# Designing an antibody Fv against the CWC22 MI domain

The target was the MI domain of pre-mRNA-splicing factor CWC22 from Eremothecium gossypii.

Target sequence: QYKKQIYLILKGSLTGDEAAHKLLKLRPDASQKATIVEIVVKACAQEQTYTKFYGILAERLCGSHRNWPTSFTNLFRDLYGTLHEFEPNQLRNMGKFWGHMLAADHIGLNLFECVHL

Starting Fv, with heavy (H:) and light (L:) chains each numbered sequentially: VH: QVQLVESGGGVVRPGRSLRLSCAASGFTFSNYAMNWVRQAPGKGLEWVAYINYDSSEIYYRDSVKGRFTISRDDSKNTLYLQMNSLRTEDTAVYYCARAGILDDDDGSNIGVLEVWGLGTTVTVSS VL: DIVMTQSPLSLSVTPGEPASISCRSSQSLLALGFVDLLDWYLQKPGHSPQLLIYLADLRASGVPDRFSGSGSGTEYTLKISRVEAEDVGVYYCMQGFQPPYTFGQGTKLEIK

In silico complex, binder last:
Amino acid sequence: QYKKQIYLILKGSLTGDEAAHKLLKLRPDASQKATIVEIVVKACAQEQTYTKFYGILAERLCGSHRNWPTSFTNLFRDLYGTLHEFEPNQLRNMGKFWGHMLAADHIGLNLFECVHL
Amino acid sequence: QVQLVESGGGVVRPGRSLRLSCAASGFTFSNYAMNWVRQAPGKGLEWVAYINYDSSEIYYRDSVKGRFTISRDDSKNTLYLQMNSLRTEDTAVYYCARAGILDDDDGSNIGVLEVWGLGTTVTVSS
Amino acid sequence: DIVMTQSPLSLSVTPGEPASISCRSSQSLLALGFVDLLDWYLQKPGHSPQLLIYLADLRASGVPDRFSGSGSGTEYTLKISRVEAEDVGVYYCMQGFQPPYTFGQGTKLEIK
Repeated sequence: QYKKQIYLILKGSLTGDEAAHKLLKLRPDASQKATIVEIVVKACAQEQTYTKFYGILAERLCGSHRNWPTSFTNLFRDLYGTLHEFEPNQLRNMGKFWGHMLAADHIGLNLFECVHL
Repeated sequence: QVQLVESGGGVVRPGRSLRLSCAASGFTFSNYAMNWVRQAPGKGLEWVAYINYDSSEIYYRDSVKGRFTISRDDSKNTLYLQMNSLRTEDTAVYYCARAGILDDDDGSNIGVLEVWGLGTTVTVSS
Repeated sequence: DIVMTQSPLSLSVTPGEPASISCRSSQSLLALGFVDLLDWYLQKPGHSPQLLIYLADLRASGVPDRFSGSGSGTEYTLKISRVEAEDVGVYYCMQGFQPPYTFGQGTKLEIK
């Protein structure tokens, strides 16, 4: 039911700004933020092609409270260990999403600690 | 009030064309994906075509590909279905349907058909 | 194409008694690991279809709480706890998982 509410907000919004506004109105706690970021990234991965909707959404969340960048960073580290479970299209969309996040400077270079040789 | 009204149905011979219109009111038409769904006499519902809010994604059922064209004119709040090379099996009531769950004027990409028109009847007979 | 199979195709119920309609899909409709893209519609005699249940178990606005949906993956159920005369019509499930979007064959509900 909570996850379905998040899904409806994502699919019912035309822009990332609109979606971020609706998500923040839910006043999510730390555990709920972790759930939201997981759904955001997975929904992005399952799109046919990457859209700026997801990057803009994540930027707005990250600009609202420091726990959002932390939640996205933790998710990246968790997902990196399971990349073999994703289809090539999903990996492409995820790569574009994380590239956006790095370019917007909401997640740091320490992200690459889990990508080491 | 939210409303969809179809028009343009009629009786035509096989091989001819018809253009259906669906006039929308009571919501921001340009925010929503739209669908055509048809129902042959005494039969069930059959999805026909989909167009998203900015016309960048369009899908058809296989049996109408190449013959039917869905389009929209947001300045007129109108959805269209151009039906060419009509066949007797295209005989049906045609409904337009708005995708998405209305919470207020927010748009939606959910494929849930919350708002339906009254339908317009197309009869293709020789 | 995802095939949607309903059972029964016809149902006759005494007013006040429960009714149950089953819908099965030829492949999973579960998206993102948690949301089933399966909806239920009712078409009353002489009317356009109307949405009853969306995302498997969420009631649409104005739908009485005697209607409930359940199921996941490939099997879904619509239940009416106490059938009323106004519930007469044909019930359809529909998958919104991938185009071409498809409906079940319909279940006609009648009052005994």

All structures and binding outcomes below were predicted by computation, and none was measured.

## Step 1: H:Gly107Thr, L:Leu32Glu and L:Leu55Trp

Three swaps were made together. H:Gly107 had grazed target residues Lys11 to Leu14, and L:Leu32 had rested against target Tyr7, Lys42, Ala43 and Gln46. L:Leu55 had touched target Tyr7 and Leu8, with a backbone hydrogen bond to Lys4.

Predicted affinity fell sharply, and the starting design remained the parent sequence. The variant could not be placed reliably on the target, so no contacts explained the loss. A partly buried glutamate or an oversized tryptophan was a plausible cause.

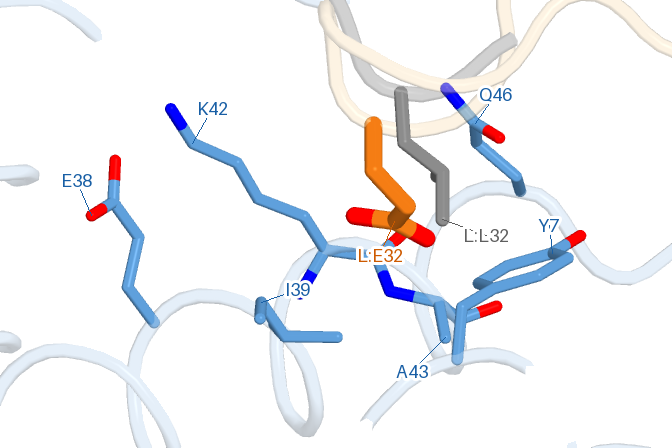
L:Leu32Glu, with the old side chain gray, the new one orange, and target residues including Tyr7, Lys42, Ala43 and Gln46 blue. Dashes in these pictures mark polar contacts in a single prediction; the text counts only contacts that most of the models share.

## Step 2: H:Ile101Val, H:Ser108Gly and L:Pro99Phe

Of the three residues replaced, only H:Ser108 in CDR-H3 had made a steady contact, a hydrogen bond to the backbone of target Lys11.

With these swaps applied, computed binding stayed about flat, and the parent sequence was kept. H:Val101 met target Leu8, H:Gly108 formed a main-chain hydrogen bond with Gly12, and L:Phe99 found no lasting partner. Losses elsewhere, including the contact between L:Tyr54 and target Leu8, may have offset the gains.

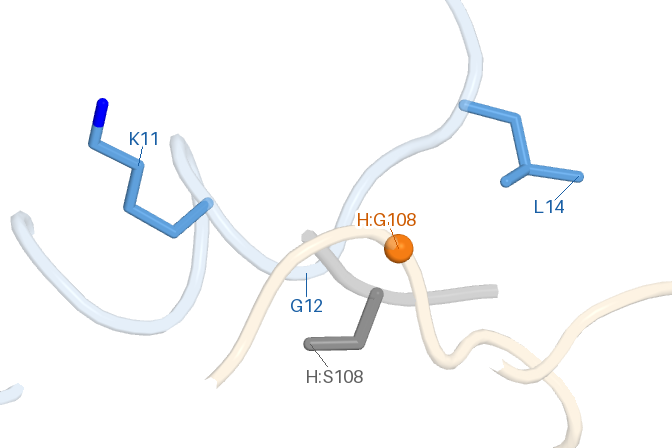
H:Ser108Gly beside target Lys11, Gly12 and Leu14.

## Step 3: H:Ile110Phe

An aromatic ring replaced the CDR-H3 isoleucine that had lain against target Leu8 and Lys11.

The swap left the binder predicted to be on par with the parent sequence, and it was not adopted. H:Phe110 kept both contacts, reached target Tyr7 and made a main-chain hydrogen bond with Lys11. L:Leu55 meanwhile lost Tyr7, suggesting that packing had mostly been redistributed.

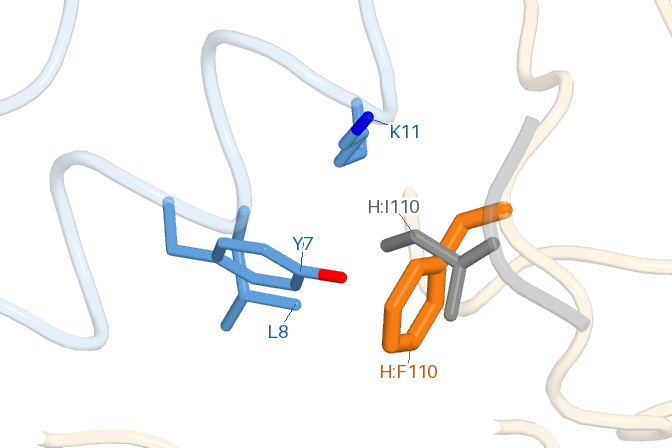
H:Ile110Phe with target Tyr7, Leu8 and Lys11.

## Step 4: H:Tyr53Asp, L:Phe34Tyr and L:Leu55Trp

H:Tyr53 had covered target Leu14, and L:Phe34 had sat against Lys3, Tyr7 and Ile39. L:Leu55, next to target Lys4, Tyr7 and Leu8, again became tryptophan.

When these swaps were modeled, the complex was greatly destabilized, and they were discarded. No dependable binding geometry emerged. The tryptophan shared with step 1 was the natural suspect, although it was never tested alone.

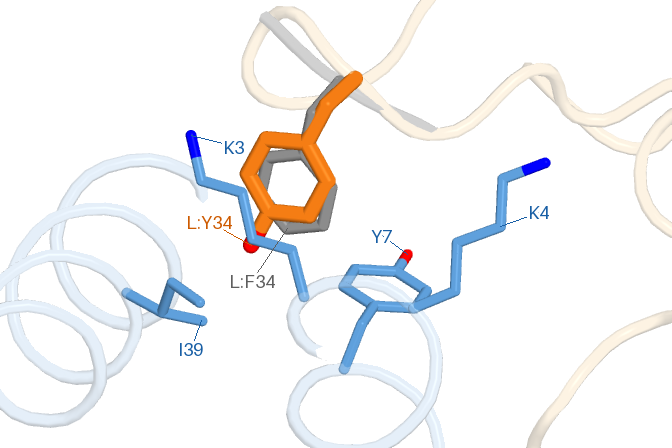
L:Phe34Tyr among target Lys3, Lys4, Tyr7 and Ile39.

## Step 5: H:Asn109Asp

This swap put a negative charge on a CDR-H3 residue whose backbone had hydrogen-bonded to that of target Lys11.

Relative to the parent sequence, which stayed in place, the variant was predicted to be a roughly equivalent binder. H:Asp109 leaned on Lys11 without the hydrogen bond, and H:Ile110 lost its packing with target Leu8 and Lys11. Attraction between aspartate and lysine may have compensated.

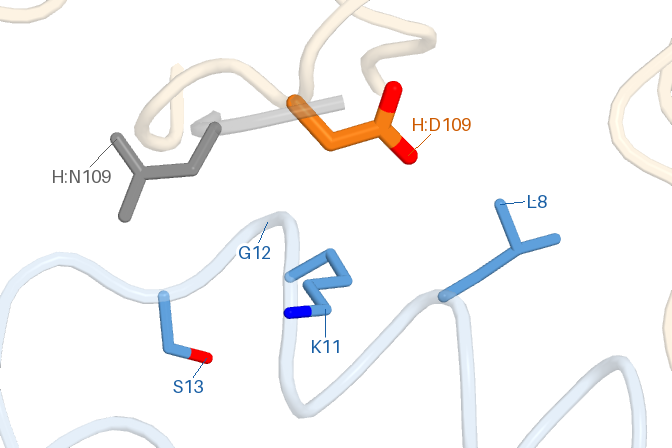
H:Asn109Asp near target Leu8, Lys11, Gly12 and Ser13.

## Step 6: H:Ser108Gly

The glycine swap from step 2 was tried alone, removing the serine that had bonded to the backbone of target Lys11.

Predicted affinity rose slightly, and the variant became the parent sequence. H:Gly108 only brushed target Lys11 and Gly12, and L:Tyr54 lost Leu8, so the contacts did not explain the gain. Glycine may have eased the turn of the loop, a benefit small enough to be masked in step 2.

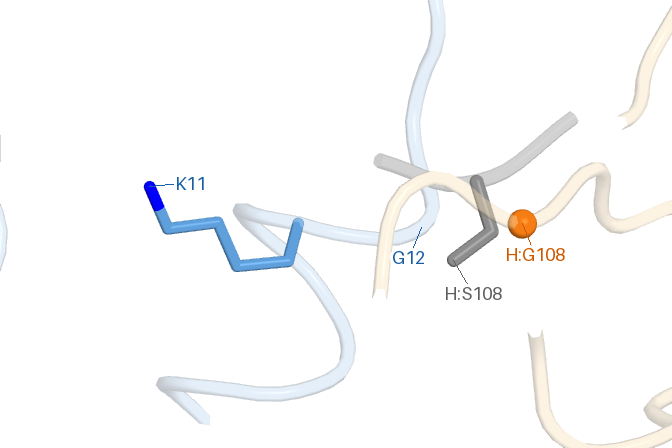
H:Ser108Gly next to target Lys11 and Gly12.

## Step 7: H:Tyr53Met

A flexible methionine replaced the CDR-H2 ring that had covered target Leu14.

With this swap, computed binding held about level, and the tyrosine was retained. H:Met53 still met Leu14, suggesting that either side chain supplied enough nonpolar surface. H:Ile101 and H:Leu102 gained target Leu8, while H:Asp106 lost its salt bridge to Lys22.

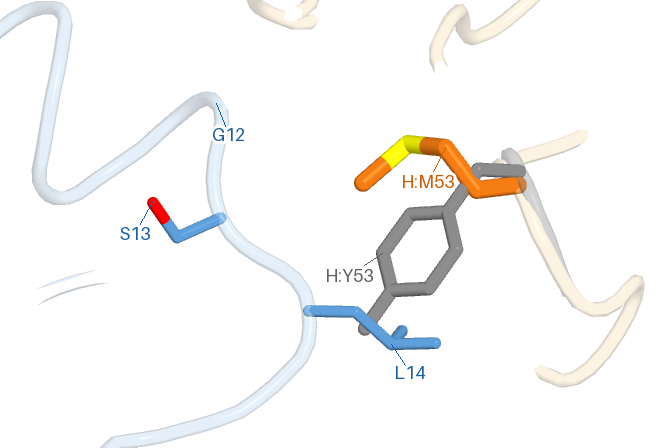
H:Tyr53Met near target Gly12, Ser13 and Leu14, with the old binder laid onto the new pose.

## Step 8: H:Asn31Leu

In CDR-H1, leucine replaced an asparagine that had also touched target Leu14.

The variant was expected to bind about as well as the parent sequence and was set aside. H:Leu31 scarcely reached Leu14, so its added hydrophobic surface probably went unused. The salt bridge from H:Asp106 to target Lys22 again disappeared without a net penalty.

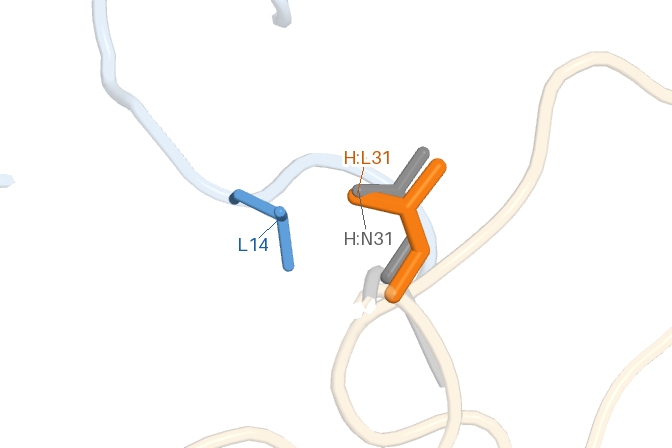
H:Asn31Leu beside target Leu14.

## Step 9: L:Phe34Val

This swap shortened the CDR-L1 side chain that had spanned target Lys3, Tyr7 and Ile39.

The modeled complex was destabilized, so phenylalanine stayed. L:Val34 retained only Lys3. Valine was apparently too short to cover the nonpolar patch formed by Tyr7 and Ile39, and new heavy-chain contacts with target Leu8 did not make up the difference.

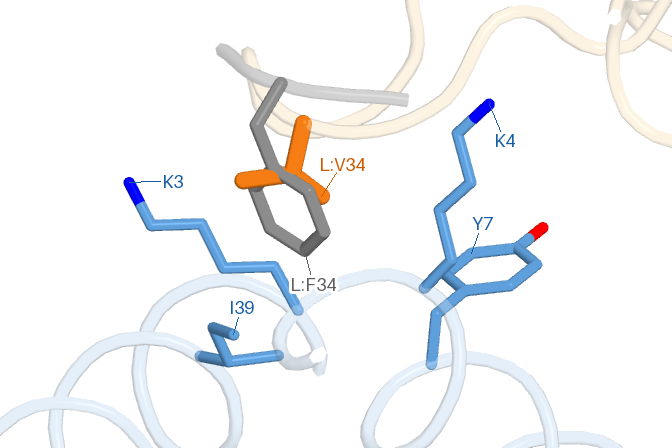
L:Phe34Val with target Lys3, Lys4, Tyr7 and Ile39.

## Step 10: L:Asp57Tyr

Tyrosine replaced the CDR-L2 aspartate that had formed a salt bridge with target Lys4.

Compared with the parent sequence, this made a poorer predicted binder, and the swap was dropped. L:Tyr57 lay against Lys4 but could not pair with its charge, and the backbone hydrogen bond from L:Leu55 to that lysine also vanished. Packing seemed an inadequate substitute for these polar interactions.

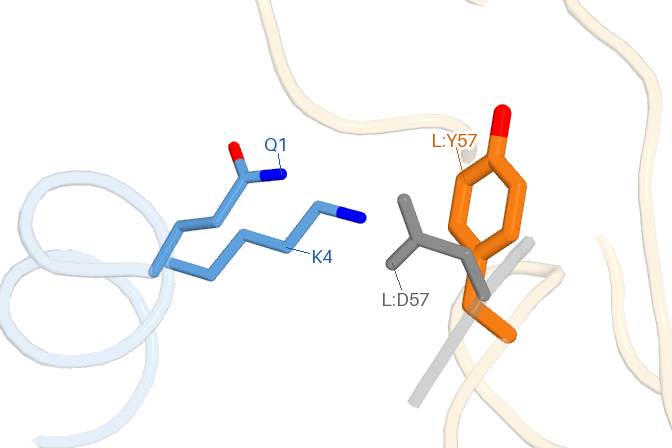
L:Asp57Tyr near target Gln1 and Lys4.

## Step 11: H:Asp106Ser, H:Asn109Asp and L:Ala31Leu

H:Asp106 had paired with target Lys22 while sitting close to the like charge of Glu18. H:Asn109 had shared a main-chain hydrogen bond with target Lys11, and L:Ala31 had made no steady contact.

Predicted affinity went up, and all three swaps entered the parent sequence. H:Ser106 hydrogen-bonded to target Glu18, Lys22 and the Gly12 backbone. H:Asp109 kept the Lys11 bond, and L:Leu31 reached target Tyr7.

A neutral hydroxyl can donate and accept hydrogen bonds, which plausibly suited neighbors of opposite charge better than a carboxylate did. The added packing on Tyr7 may also have helped, and the contributions could not be separated.

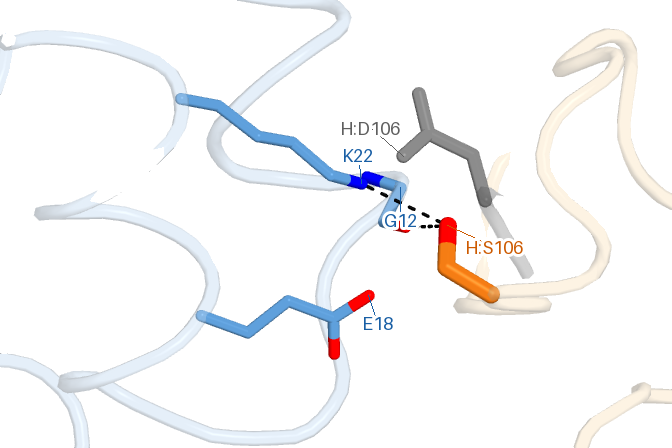
H:Asp106Ser with target Gly12, Glu18 and Lys22.

## Step 12: H:Ser106Asp, H:Gly108Ser and H:Val112Leu

Two CDR-H3 reversions accompanied one new swap. H:Ser106 had bonded to target Gly12, Glu18 and Lys22, H:Gly108 had skimmed Lys11, Gly12 and Leu14, and H:Val112 had lacked a steady partner.

Once the swaps were applied, computed binding dropped steeply, and none was kept. H:Asp106 regained the Lys22 salt bridge but again faced Glu18, H:Ser108 made only glancing contact, and H:Leu112 made none consistently. H:Asp109 lost its bond to target Lys11. Renewed repulsion and an altered loop shape were likely causes, though the leucine could have contributed indirectly.

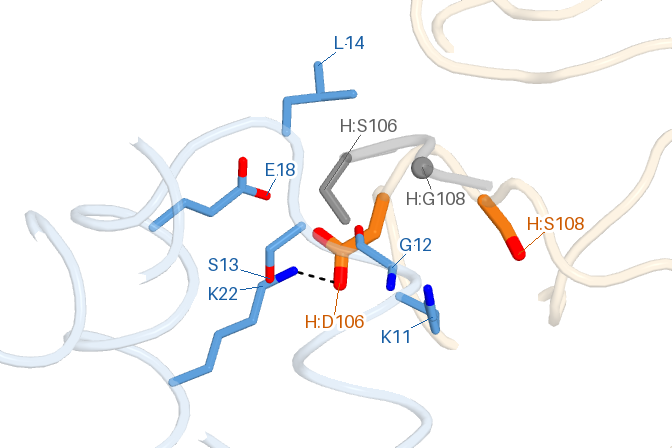
H:Ser106Asp and H:Gly108Ser beside target Lys11 to Leu14, Glu18 and Lys22.

## Step 13: H:Leu102Asn, H:Ile110Asn and L:Leu55Ile

H:Leu102 had touched target Gly12, and H:Ile110 had covered Leu8, Lys11 and Gly12. L:Leu55 had met target Leu8 and bonded through its backbone to Lys4.

These swaps left the binder inferior to the parent sequence in predicted binding, and they were rejected. H:Asn102 hardly reached Gly12, and H:Asn110 held only Lys11, whereas L:Ile55 preserved the old contacts and added packing against Lys4. Placing two polar amides by a largely nonpolar surface may have been costly, but neither was tested alone.

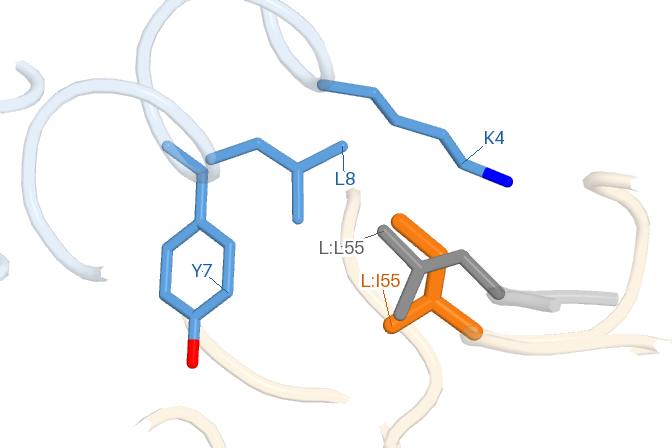
L:Leu55Ile with target Lys4, Tyr7 and Leu8.

## Step 14: H:Ile110Thr, L:Leu37Ile and L:Phe97Leu

H:Ile110 had lain across target Leu8, Lys11 and Gly12, and L:Leu37 against Tyr7. L:Phe97 in CDR-L3 had made no consistent target contact.

When the set was modeled, the complex was stabilized, and the variant became the parent sequence. H:Thr110 kept Leu8 and Lys11, L:Ile37 kept Tyr7, and L:Leu97 still had no steady partner. With no contacts gained, the cause was unclear. Subtler changes in fit or loop support may have been responsible.

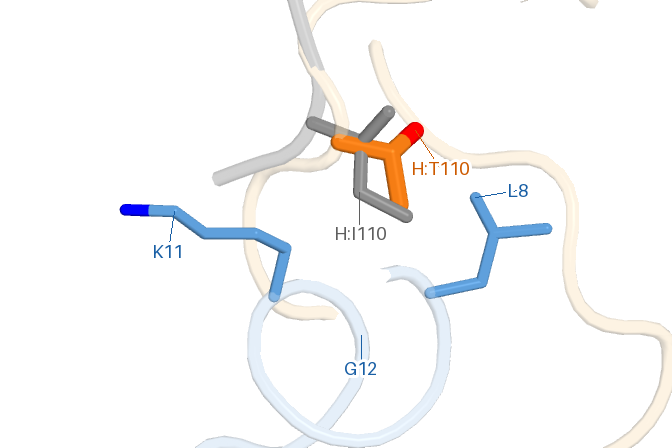
H:Ile110Thr near target Leu8, Lys11 and Gly12.

## Step 15: L:Val35Ile

This swap added one carbon to a CDR-L1 valine that had rested on target Tyr7.

Relative to the parent sequence, the variant was predicted to bind more weakly, so valine stayed. L:Ile35 touched target Lys4 as well as Tyr7, and L:Leu31 gained Gln46. These additions did not account for the loss, although the larger side chain may have crowded an already filled site.

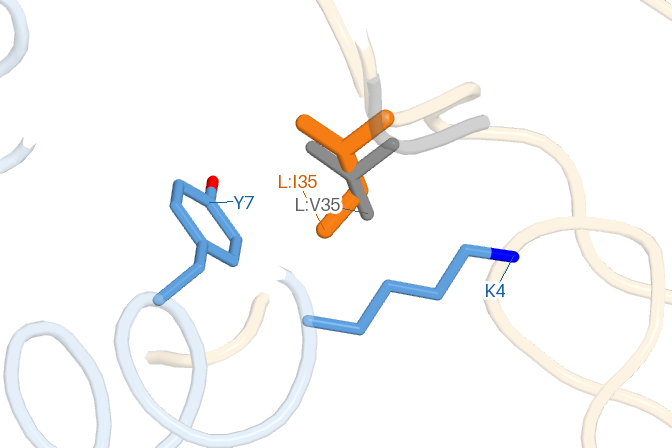
L:Val35Ile beside target Lys4 and Tyr7.

## The final design and what the target favored

The best design came from step 14 and was predicted to bind far better than the starting Fv, with moderate confidence in its modeled interface. It carried H:Asp106Ser, H:Ser108Gly, H:Asn109Asp, H:Ile110Thr, L:Ala31Leu, L:Leu37Ile and L:Phe97Leu.

Final sequence: VH: QVQLVESGGGVVRPGRSLRLSCAASGFTFSNYAMNWVRQAPGKGLEWVAYINYDSSEIYYRDSVKGRFTISRDDSKNTLYLQMNSLRTEDTAVYYCARAGILDDDSGGDTGVLEVWGLGTTVTVSS VL: DIVMTQSPLSLSVTPGEPASISCRSSQSLLLLGFVDILDWYLQKPGHSPQLLIYLADLRASGVPDRFSGSGSGTEYTLKISRVEAEDVGVYYCMQGLQPPYTFGQGTKLEIK

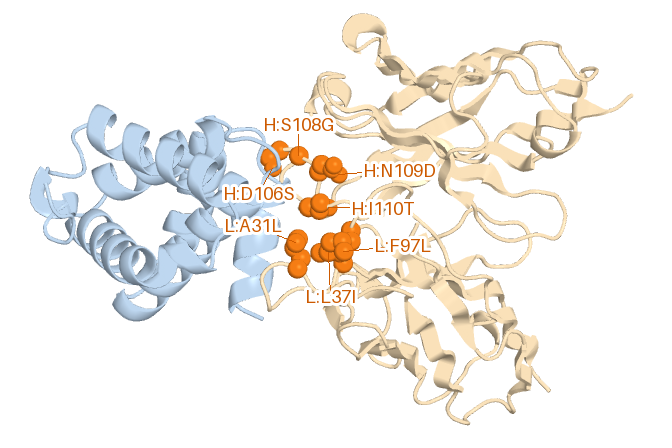
The final complex, with the target pale blue, the binder pale orange and side chains that differ from the start as orange spheres.

On the light chain, the predictions favored a nonpolar cluster around target Tyr7, built from L:Leu31, L:Leu32, L:Phe34, L:Val35 and L:Ile37, with a large ring at L:34 and a compact side chain at L:35. They also favored an acidic L:Asp57 opposite target Lys4, with an aliphatic L:Leu55 against Lys4 and Leu8.

On the heavy chain, the preferred CDR-H3 had a small, neutral hydrogen-bonding residue at H:106, leaving H:Asp104 to pair with target Lys22. It also had glycine at H:108, a main-chain bond from H:109 to target Lys11, and enough nonpolar surface at H:101, H:102 and H:110 to meet Leu8. H:31 and H:53, beside target Leu14, each tolerated a nonpolar replacement without benefit.

The predictions argued against shrinking L:Phe34, enlarging L:Val35 or giving up the charge of L:Asp57. On the weaker evidence of combined swaps, they also disfavored tryptophan at L:55, an acid at H:106 beside target Glu18, and asparagines at H:102 and H:110.